The target is an HxlR family transcriptional regulator from Actinomycetes: MSPVIQVPVTRADRDTCDVSGVLSRVGEKWSVLILALLAERPYGFNELDRAVEGLSRRILTRTLRLLEADGLIEREVTETPARVEYRITGLGRSLLPLVLAIGRWAVEHAGEIAAAQARFTDAGRASHEG

The starting binder is a nanobody: EVQLVESGGGLVQPGGSLRLSCAASGRTSSIKSMAWFRQAPGQEREFVAGINLKSGDILYADSVRGRFTNSRDNSKNTLYLQMNSLRAEDTAVYYCAALFLSFRRPLRRAILYSYWGQGTLVTVSS

Backbone model:
Amino acid sequence: MSPVIQVPVTRADRDTCDVSGVLSRVGEKWSVLILALLAERPYGFNELDRAVEGLSRRILTRTLRLLEADGLIEREVTETPARVEYRITGLGRSLLPLVLAIGRWAVEHAGEIAAAQARFTDAGRASHEG
Amino acid sequence: EVQLVESGGGLVQPGGSLRLSCAASGRTSSIKSMAWFRQAPGQEREFVAGINLKSGDILYADSVRGRFTNSRDNSKNTLYLQMNSLRAEDTAVYYCAALFLSFRRPLRRAILYSYWGQGTLVTVSS
């Protein structure tokens, strides 16, 4: 049995494969939330800002830029009236079920993960109180 | 693990009423929204009504607004769908679904929901 990606990964492998950027999107909370919203319908910037609790405009701008750069969303500009909307691409739609599955895994194992984190923190403390 | 179990489906005449229940069990604190979807033969799953569990915001499909009411019992982790003035086009298998992503309003797309019940059949026929 072997994994899909063999290790070690050489520098040449990294240069010819654009996987690292997409994997960052998969693990990034704001990217998942934005993709989920855009799967419903196109949204303007202010609509996205209002739809997600705790999402700053600075982070939203960065997230949208990264998603657009990876081809997962596209930016549409109209001129009458002047406005900008974002929409999910076919590529973005194909990725979305995968990222949702990872999120579900994390939710299902949250207790085990929290317990492991607590043990790690306690083991790292200088005092024995932890 | 979240489990959703629907109940309350059945046969009813046009103009009649039914009340569907969805009992959630397991790691229910992970659920951020719940919704009802329905699927008629040969059709895709259609959003019916949803509720965001933190904000309490409720969203209805236009086709059921004014006839269907979402409510829930927080103490029992149960979502209800009161269906009044039923019509033949309401005939479908009704599914309860749950979403773990946190938004201010429920989402309408079935693909976004991670947990699903087995469904309960509602037949409206004269």
């Amino acid at each position: 049995m072997s994994p899909v990606i063999q290790v070690p990964v050489t520098r040449a492998d990294r240069d010819t494969c654009d996987v690292s950027g997409v994997l960052s999107r998969v693990g990034e909370k704001w990217s998942v939330l934005i993709l989920a919203l855009l799967a419903e319908r196109p949204y303007g910037f202010n609509e996205l800002d209002r739809a997600v609790e705790g999402l700053s405009r600075r982070i939203l701008t960065r997230t949208l830029r990264l998603l657009e750069a990876d081809g997962l969303i596209e930016r549409e500009v109209t001129e009458t009236p002047a406005r900008v909307e974002y929409r999910i691409t076919g590529l973005g739609r194909s990725l979305l079920p995968l990222v949702l599955a990872i999120g579900r895994w994390a939710v299902e194992h949250a207790g085990e993960i929290a317990a492991a984190q607590a043990r790690f923190t306690d083991a790292g403390r200088a005092s024995h109180e932890g | 693990e979240v489990q959703l179990v629907e109940s309350g489906g059945g046969l009813v005449q046009p103009g009649g009423s039914l009340r569907l229940s969805c009992a959630a069990s397991g790691r229910t604190s992970s659920i951020k929204s719940m919704a009802w979807f329905r699927q008629a033969p040969g059709q895709e799953r259609e959003f019916v009504a949803g509720i965001n569990l933190k904000s309490g915001d409720i969203l209805y499909a236009d086709s059921v607004r004014g006839r269907f009411t979402n409510s829930r019992d927080n103490s029992k982790n149960t979502l209800y769908l009161q269906m009044n003035s039923l019509r033949a086009e309401d005939t479908a298998v009704y599914y309860c679904a749950a979403l773990f992503l946190s938004f201010r309003r429920p989402l309408r797309r079935a693909i976004l929901y991670s947990y699903w019940g087995q469904g309960t059949l509602v037949t409206v026929s004269s």

The site is mostly helical. On the target, Leu33, Ala36, Leu37, Leu96 and Leu100 form a nonpolar patch, with charged residues such as Glu40, Glu53, Arg93 and Arg104 around it. The nanobody reaches this surface mainly through its CDR3 loop. Numbering runs sequentially along each chain and follows no antibody scheme. Every structure here is a model, and every effect on binding is computed from such models, not measured. Each mutant is built on the best design so far, called the template, and compared with it.

What happens with F100W/I111Q in CDR3? Computed binding goes up, and this mutant becomes the template. The binder's Phe100 lies against target Gly103, Arg104 and Val107; tryptophan keeps Gly103 and Val107 and trades Arg104 for Leu100. Binder Gln111 gives up isoleucine's contact with target Pro97 and only grazes Leu100. A helical glycine leaves room for a broad ring, which may suit tryptophan, but the two replacements cannot be credited separately.

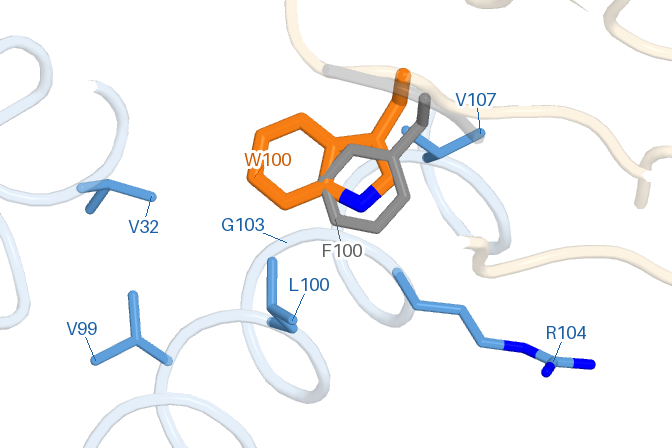
F100W is shown with the old side chain in gray, the new one in orange, and target residues including Leu100, Gly103 and Val107 in blue. Dashes in these pictures mark polar contacts in a single prediction; the discussion ignores those that don't recur across predictions.

How does S114T/Y115E fare? It is predicted to destabilize the complex, so the template stays. Binder Thr114 keeps a backbone hydrogen bond to target Arg104 and adds contact with Leu100. Binder Glu115 forms a salt bridge with that arginine, but loses the tyrosine's packing against it and target Val107. An exposed ion pair may be poor compensation for an aromatic ring, though the threonine could also be responsible.

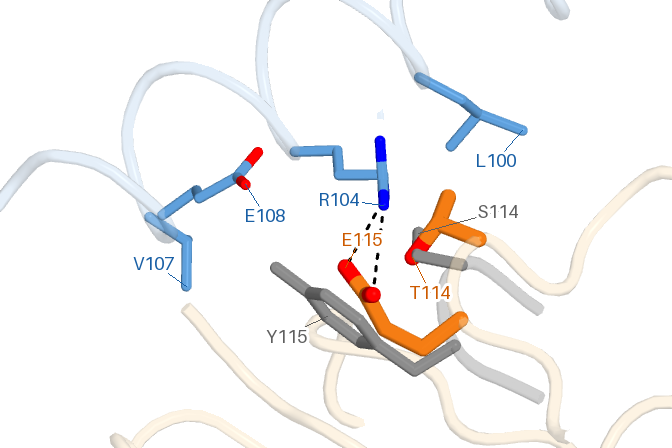
S114T/Y115E is shown with target Leu100, Arg104, Val107 and Glu108.

What about R109M/L112Y? This pair is expected to reduce affinity sharply and is dropped. In the template, binder Arg109 hydrogen-bonds to the backbone of target Ala39, while binder Leu112 rests against target Ala36 and Leu96. The mutant cannot be placed reliably on the target, so there are no new contacts to interpret. A bulky, hydroxyl-bearing ring may fit badly in leucine's nonpolar niche, but that is conjecture.

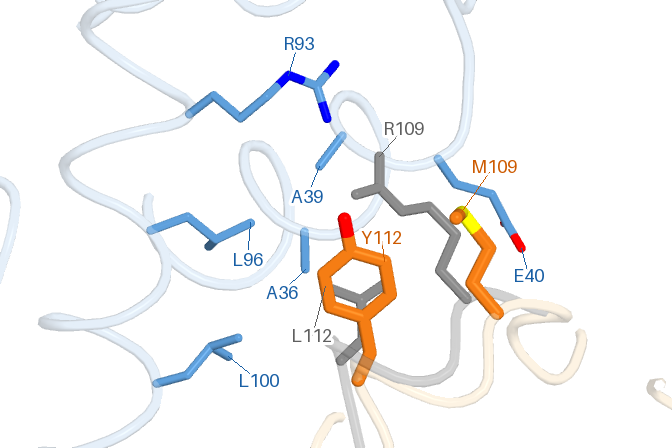
R109M/L112Y appears with target residues including Ala36, Ala39, Glu40 and Leu96.

What does L99T do? It is predicted to stabilize the complex and is carried forward. Neither leucine nor threonine at this CDR3 position touches the target consistently, and binder Leu101 even loses contact with target Val32. The contacts do not explain the gain; an effect on loop shape is one possibility.

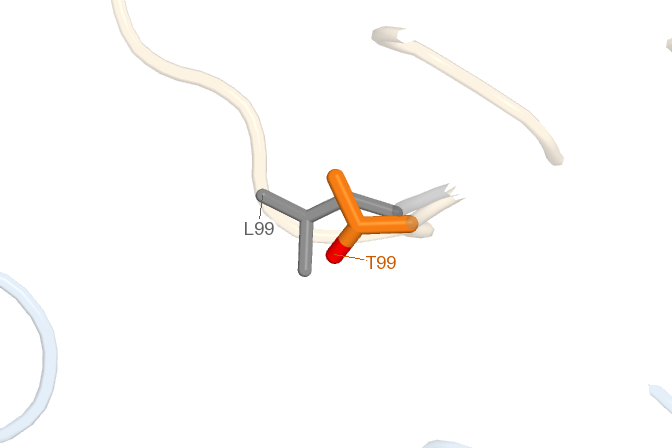
L99T is shown with no target residue close enough to draw.

And R104L, in the binder's CDR3? Computed binding goes down, and arginine stays. Leucine preserves both the packing and the backbone-to-backbone hydrogen bond with target Ala51, but cannot reproduce arginine's hydrogen bond to the backbone of target Arg50. That missing bond is a likely cause, although contacts elsewhere with target Glu40 and Val107 also disappear.

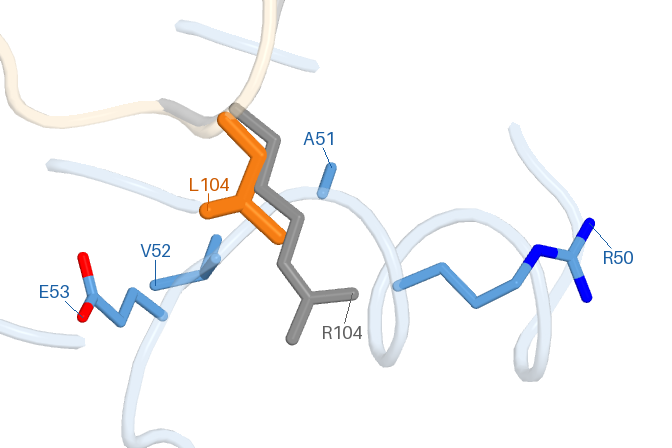
R104L is shown beside target Arg50, Ala51, Val52 and Glu53.

Where does R109L/Q111I lead? Predicted affinity is about the same, and the template is retained. Binder Leu109 still lies against target Ala39 and Glu40, losing the hydrogen bond to Ala39 but also removing a positive charge near target Arg93. Binder Ile111 regains contact with target Pro97. These gains and losses may simply cancel.

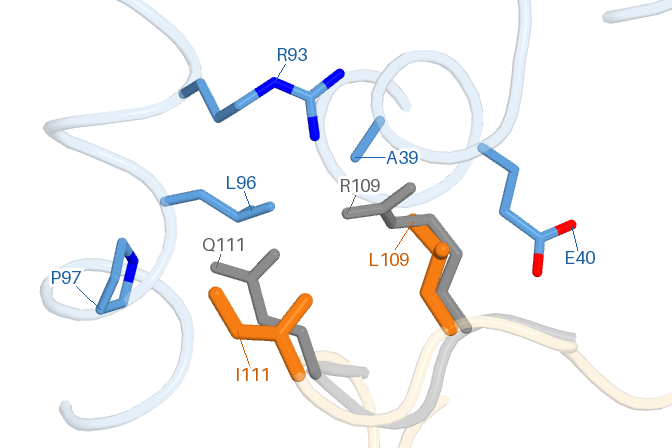
R109L/Q111I is drawn with target Ala39, Glu40, Arg93, Leu96 and Pro97.

What should we expect from F103Y/L112F? The pair is predicted to destabilize the complex and is set aside. Binder Tyr103 adds a hydrogen bond to the backbone of target Leu33 but loses Ala36. Binder Phe112 reaches beyond target Ala36 to Glu40, Leu96 and Leu100. Meanwhile, binder Ser114 and Tyr115 lose interactions with target Arg104. The larger side chains may win local contacts at the price of displacing the rest of the loop.

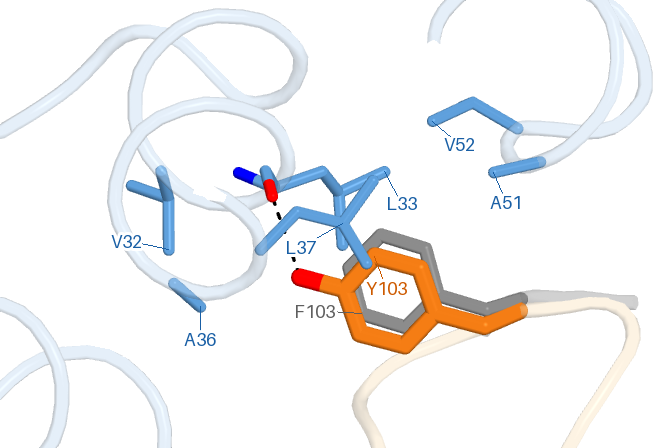
F103Y is shown among target residues including Leu33, Ala36, Leu37 and Val52.

How does the complex respond to K54Y/L101F? Computed binding falls steeply, and neither replacement is kept. In the template, Lys54 of CDR2 forms a salt bridge with target Glu53, and Leu101 of CDR3 nestles among target Leu33, Ala36 and Leu100. No trustworthy arrangement emerges for the mutant. Losing the charge pair, crowding the nonpolar patch, or both could account for the result.

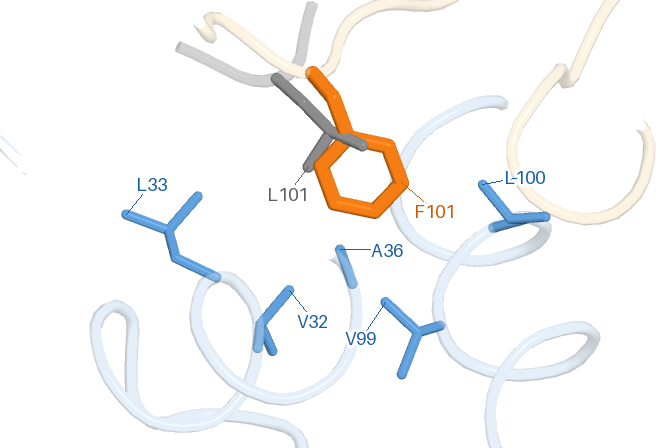
L101F appears with target Val32, Leu33, Ala36, Val99 and Leu100.

What follows from F103V/R109G? It is expected to enhance affinity, and it becomes the template. Binder Val103 holds on to target Leu33 and Leu37 while giving up Ala36 and Val52. Binder Gly109 retains only the backbone hydrogen bond to target Glu40. Relief of crowding, or of repulsion from target Arg93, might outweigh the lost packing, although removing that same charge in R109L/Q111I brings no net gain.

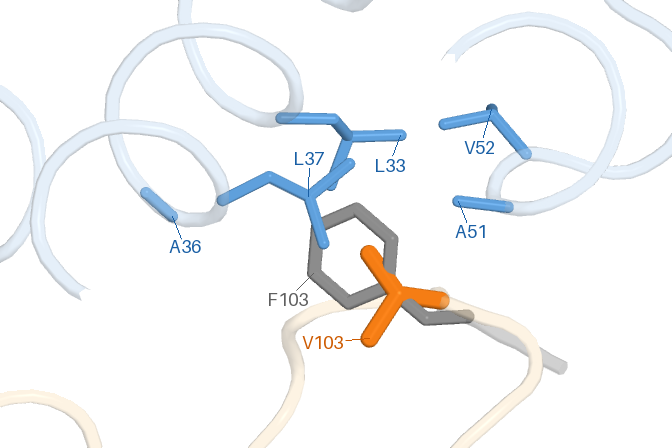
F103V is drawn with target Leu33, Ala36, Leu37, Ala51 and Val52.

Now what does G109M do? Computed binding goes up, and methionine joins the template. The backbone hydrogen bond to target Glu40 persists, and the new side chain settles against target Ala39 and Glu40. It plausibly restores arginine's packing without putting a charge near target Arg93. This also casts suspicion on the tyrosine in R109M/L112Y, though the surrounding sequence differs.

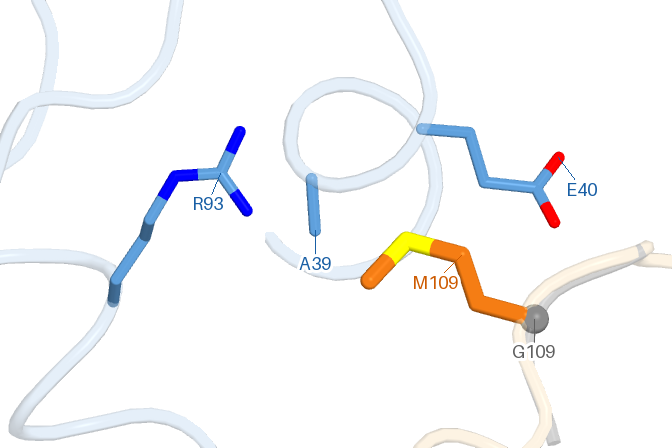
G109M is shown beside target Ala39, Glu40 and Arg93.

How does M109G/Q111I compare? It is expected to reduce affinity and is not adopted. Binder Ile111 contacts target Pro97 more firmly than glutamine does, but binder Gly109 forfeits the packing against target Ala39 and Glu40. Since methionine is favored over glycine when changed alone, its removal probably drives the loss.

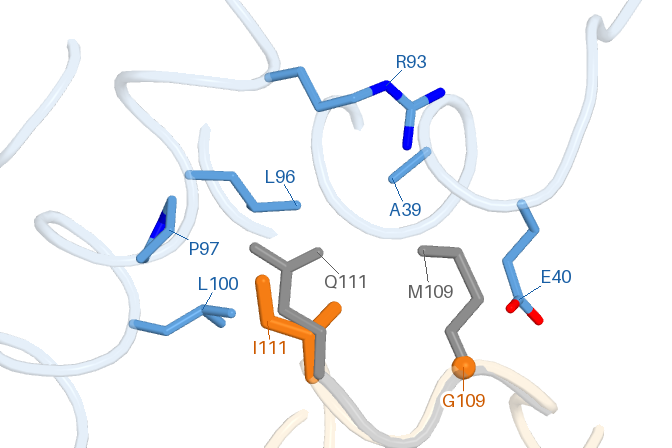
M109G/Q111I appears with target residues including Ala39, Glu40 and Pro97.

What of S30G, over in CDR1? Computed binding is essentially unchanged, and the template keeps serine. Binder Ser30 touches target Val107, whereas glycine only skims it. This small contact appears to contribute little.

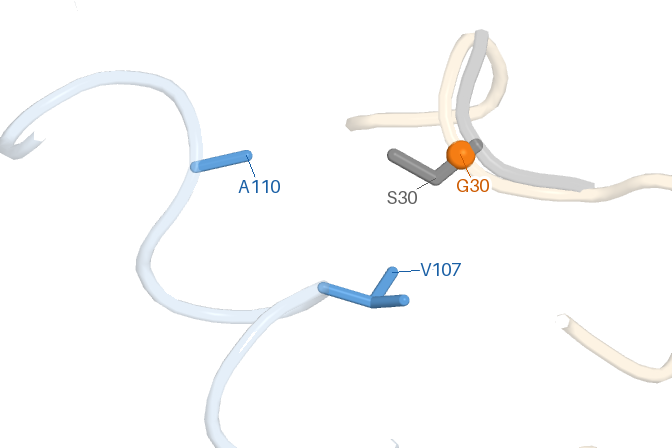
S30G is shown with target Val107 and Ala110.

What is the effect of S102A/L112V? The mutant is predicted to destabilize the complex, so the template stands. Binder position 102 only brushes target Leu33 and Val52 with either side chain. Binder Leu112, however, sits against target Ala36, Glu40 and Leu96, while the shorter valine scarcely reaches the surface. Binder Arg108 gains a salt bridge to target Glu40, but binder Lys54 loses its own to target Glu53. Lost reach at position 112 seems the likelier cause, though it is not isolated.

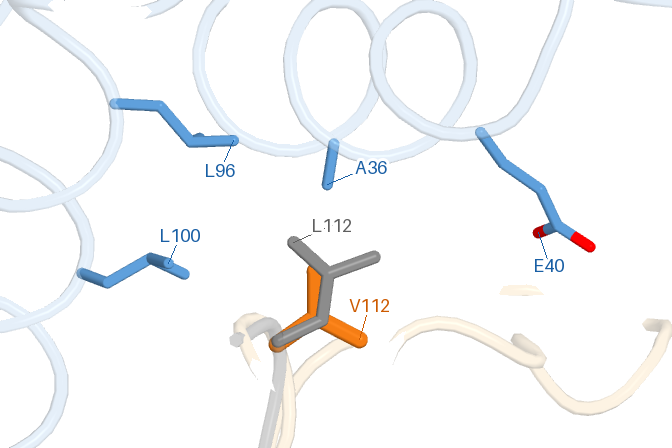
L112V is drawn with target Ala36, Glu40, Leu96 and Leu100.

Which way does L107I go? It is expected to reduce affinity greatly, and leucine stays. Binder Leu107 lies along target Glu40, which isoleucine hardly meets. Binder Leu112 also loses that glutamate, and binder Arg105 comes near the like charge of target Arg41. Isoleucine branches closer to the backbone and may shift the loop, so equal size need not mean equal fit.

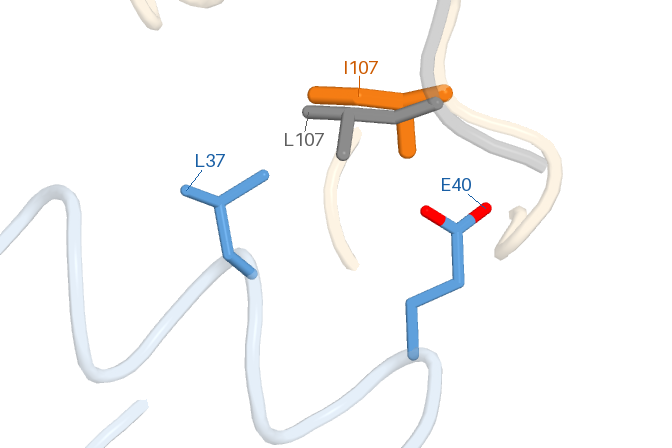
L107I is shown beside target Leu37 and Glu40.

And how does V103L/M109E turn out? Computed binding goes down, leaving the template as it is. Binder Leu103 touches target Leu33 and Leu37 just as valine does. Binder Glu109 keeps the backbone hydrogen bond but loses target Ala39 and sets an acid beside target Glu40, which may be unfavorable. Binder Arg105 again approaches target Arg41, and binder Trp100 loses target Val32. Either replacement could contribute.

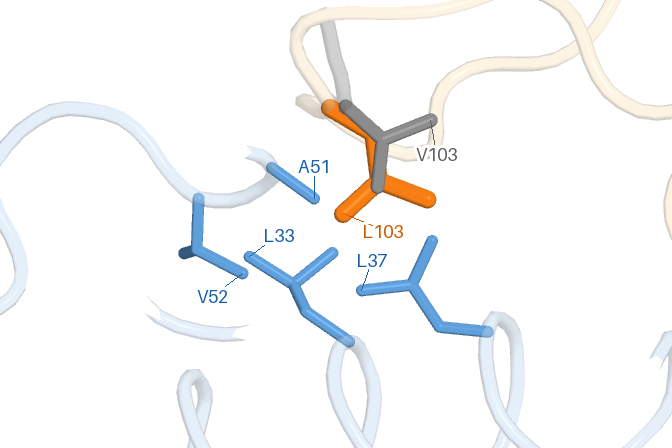
V103L appears with target Leu33, Leu37, Ala51 and Val52.

The best design overall carries L99T/F100W/F103V/R109M/I111Q. Its interface is modelled with confidence, and its predicted binding is far better than that of the starting nanobody.

Its sequence is: EVQLVESGGGLVQPGGSLRLSCAASGRTSSIKSMAWFRQAPGQEREFVAGINLKSGDILYADSVRGRFTNSRDNSKNTLYLQMNSLRAEDTAVYYCAATWLSVRRPLRMAQLYSYWGQGTLVTVSS

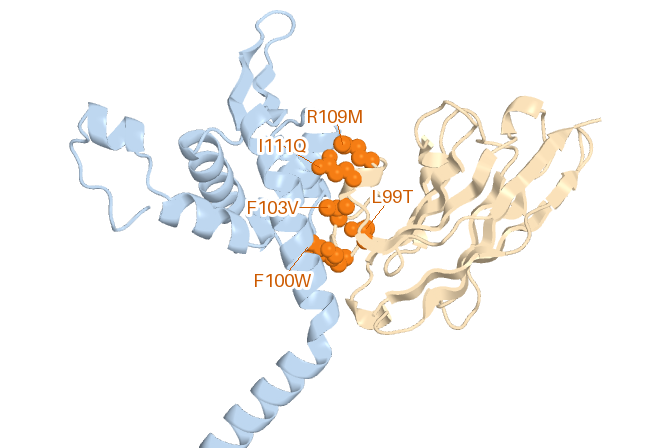
The whole final complex is shown with the target in pale blue, the binder in pale orange, and side chains that differ from the start as orange spheres.

So what does this target want from a binder? The predictions favor a CDR3 that covers its helices with nonpolar side chains of suitable size and shape. Binder Trp100 lies over target Gly103 and Val107, binder Leu101 and Val103 cover the patch around target Leu33, and binder Leu107, Met109 and Leu112 surround target Glu40. Single replacements support leucine over isoleucine at 107, methionine over glycine at 109 and, for reasons the contacts do not reveal, threonine over leucine at 99. Support for Trp100, Val103 and Gln111 comes only from pairs.

Around this core, the predictions favor keeping binder Arg104 for its hydrogen bond to the target backbone and, less certainly, binder Lys54 opposite target Glu53 and binder Tyr115 against target Arg104 and Val107. They disfavor the paired mutants that put an aromatic ring or valine at binder position 112, phenylalanine at 101, or glutamate at 109 or 115. An added contact or salt bridge is no guarantee of better predicted binding when the rest of the loop loses its fit.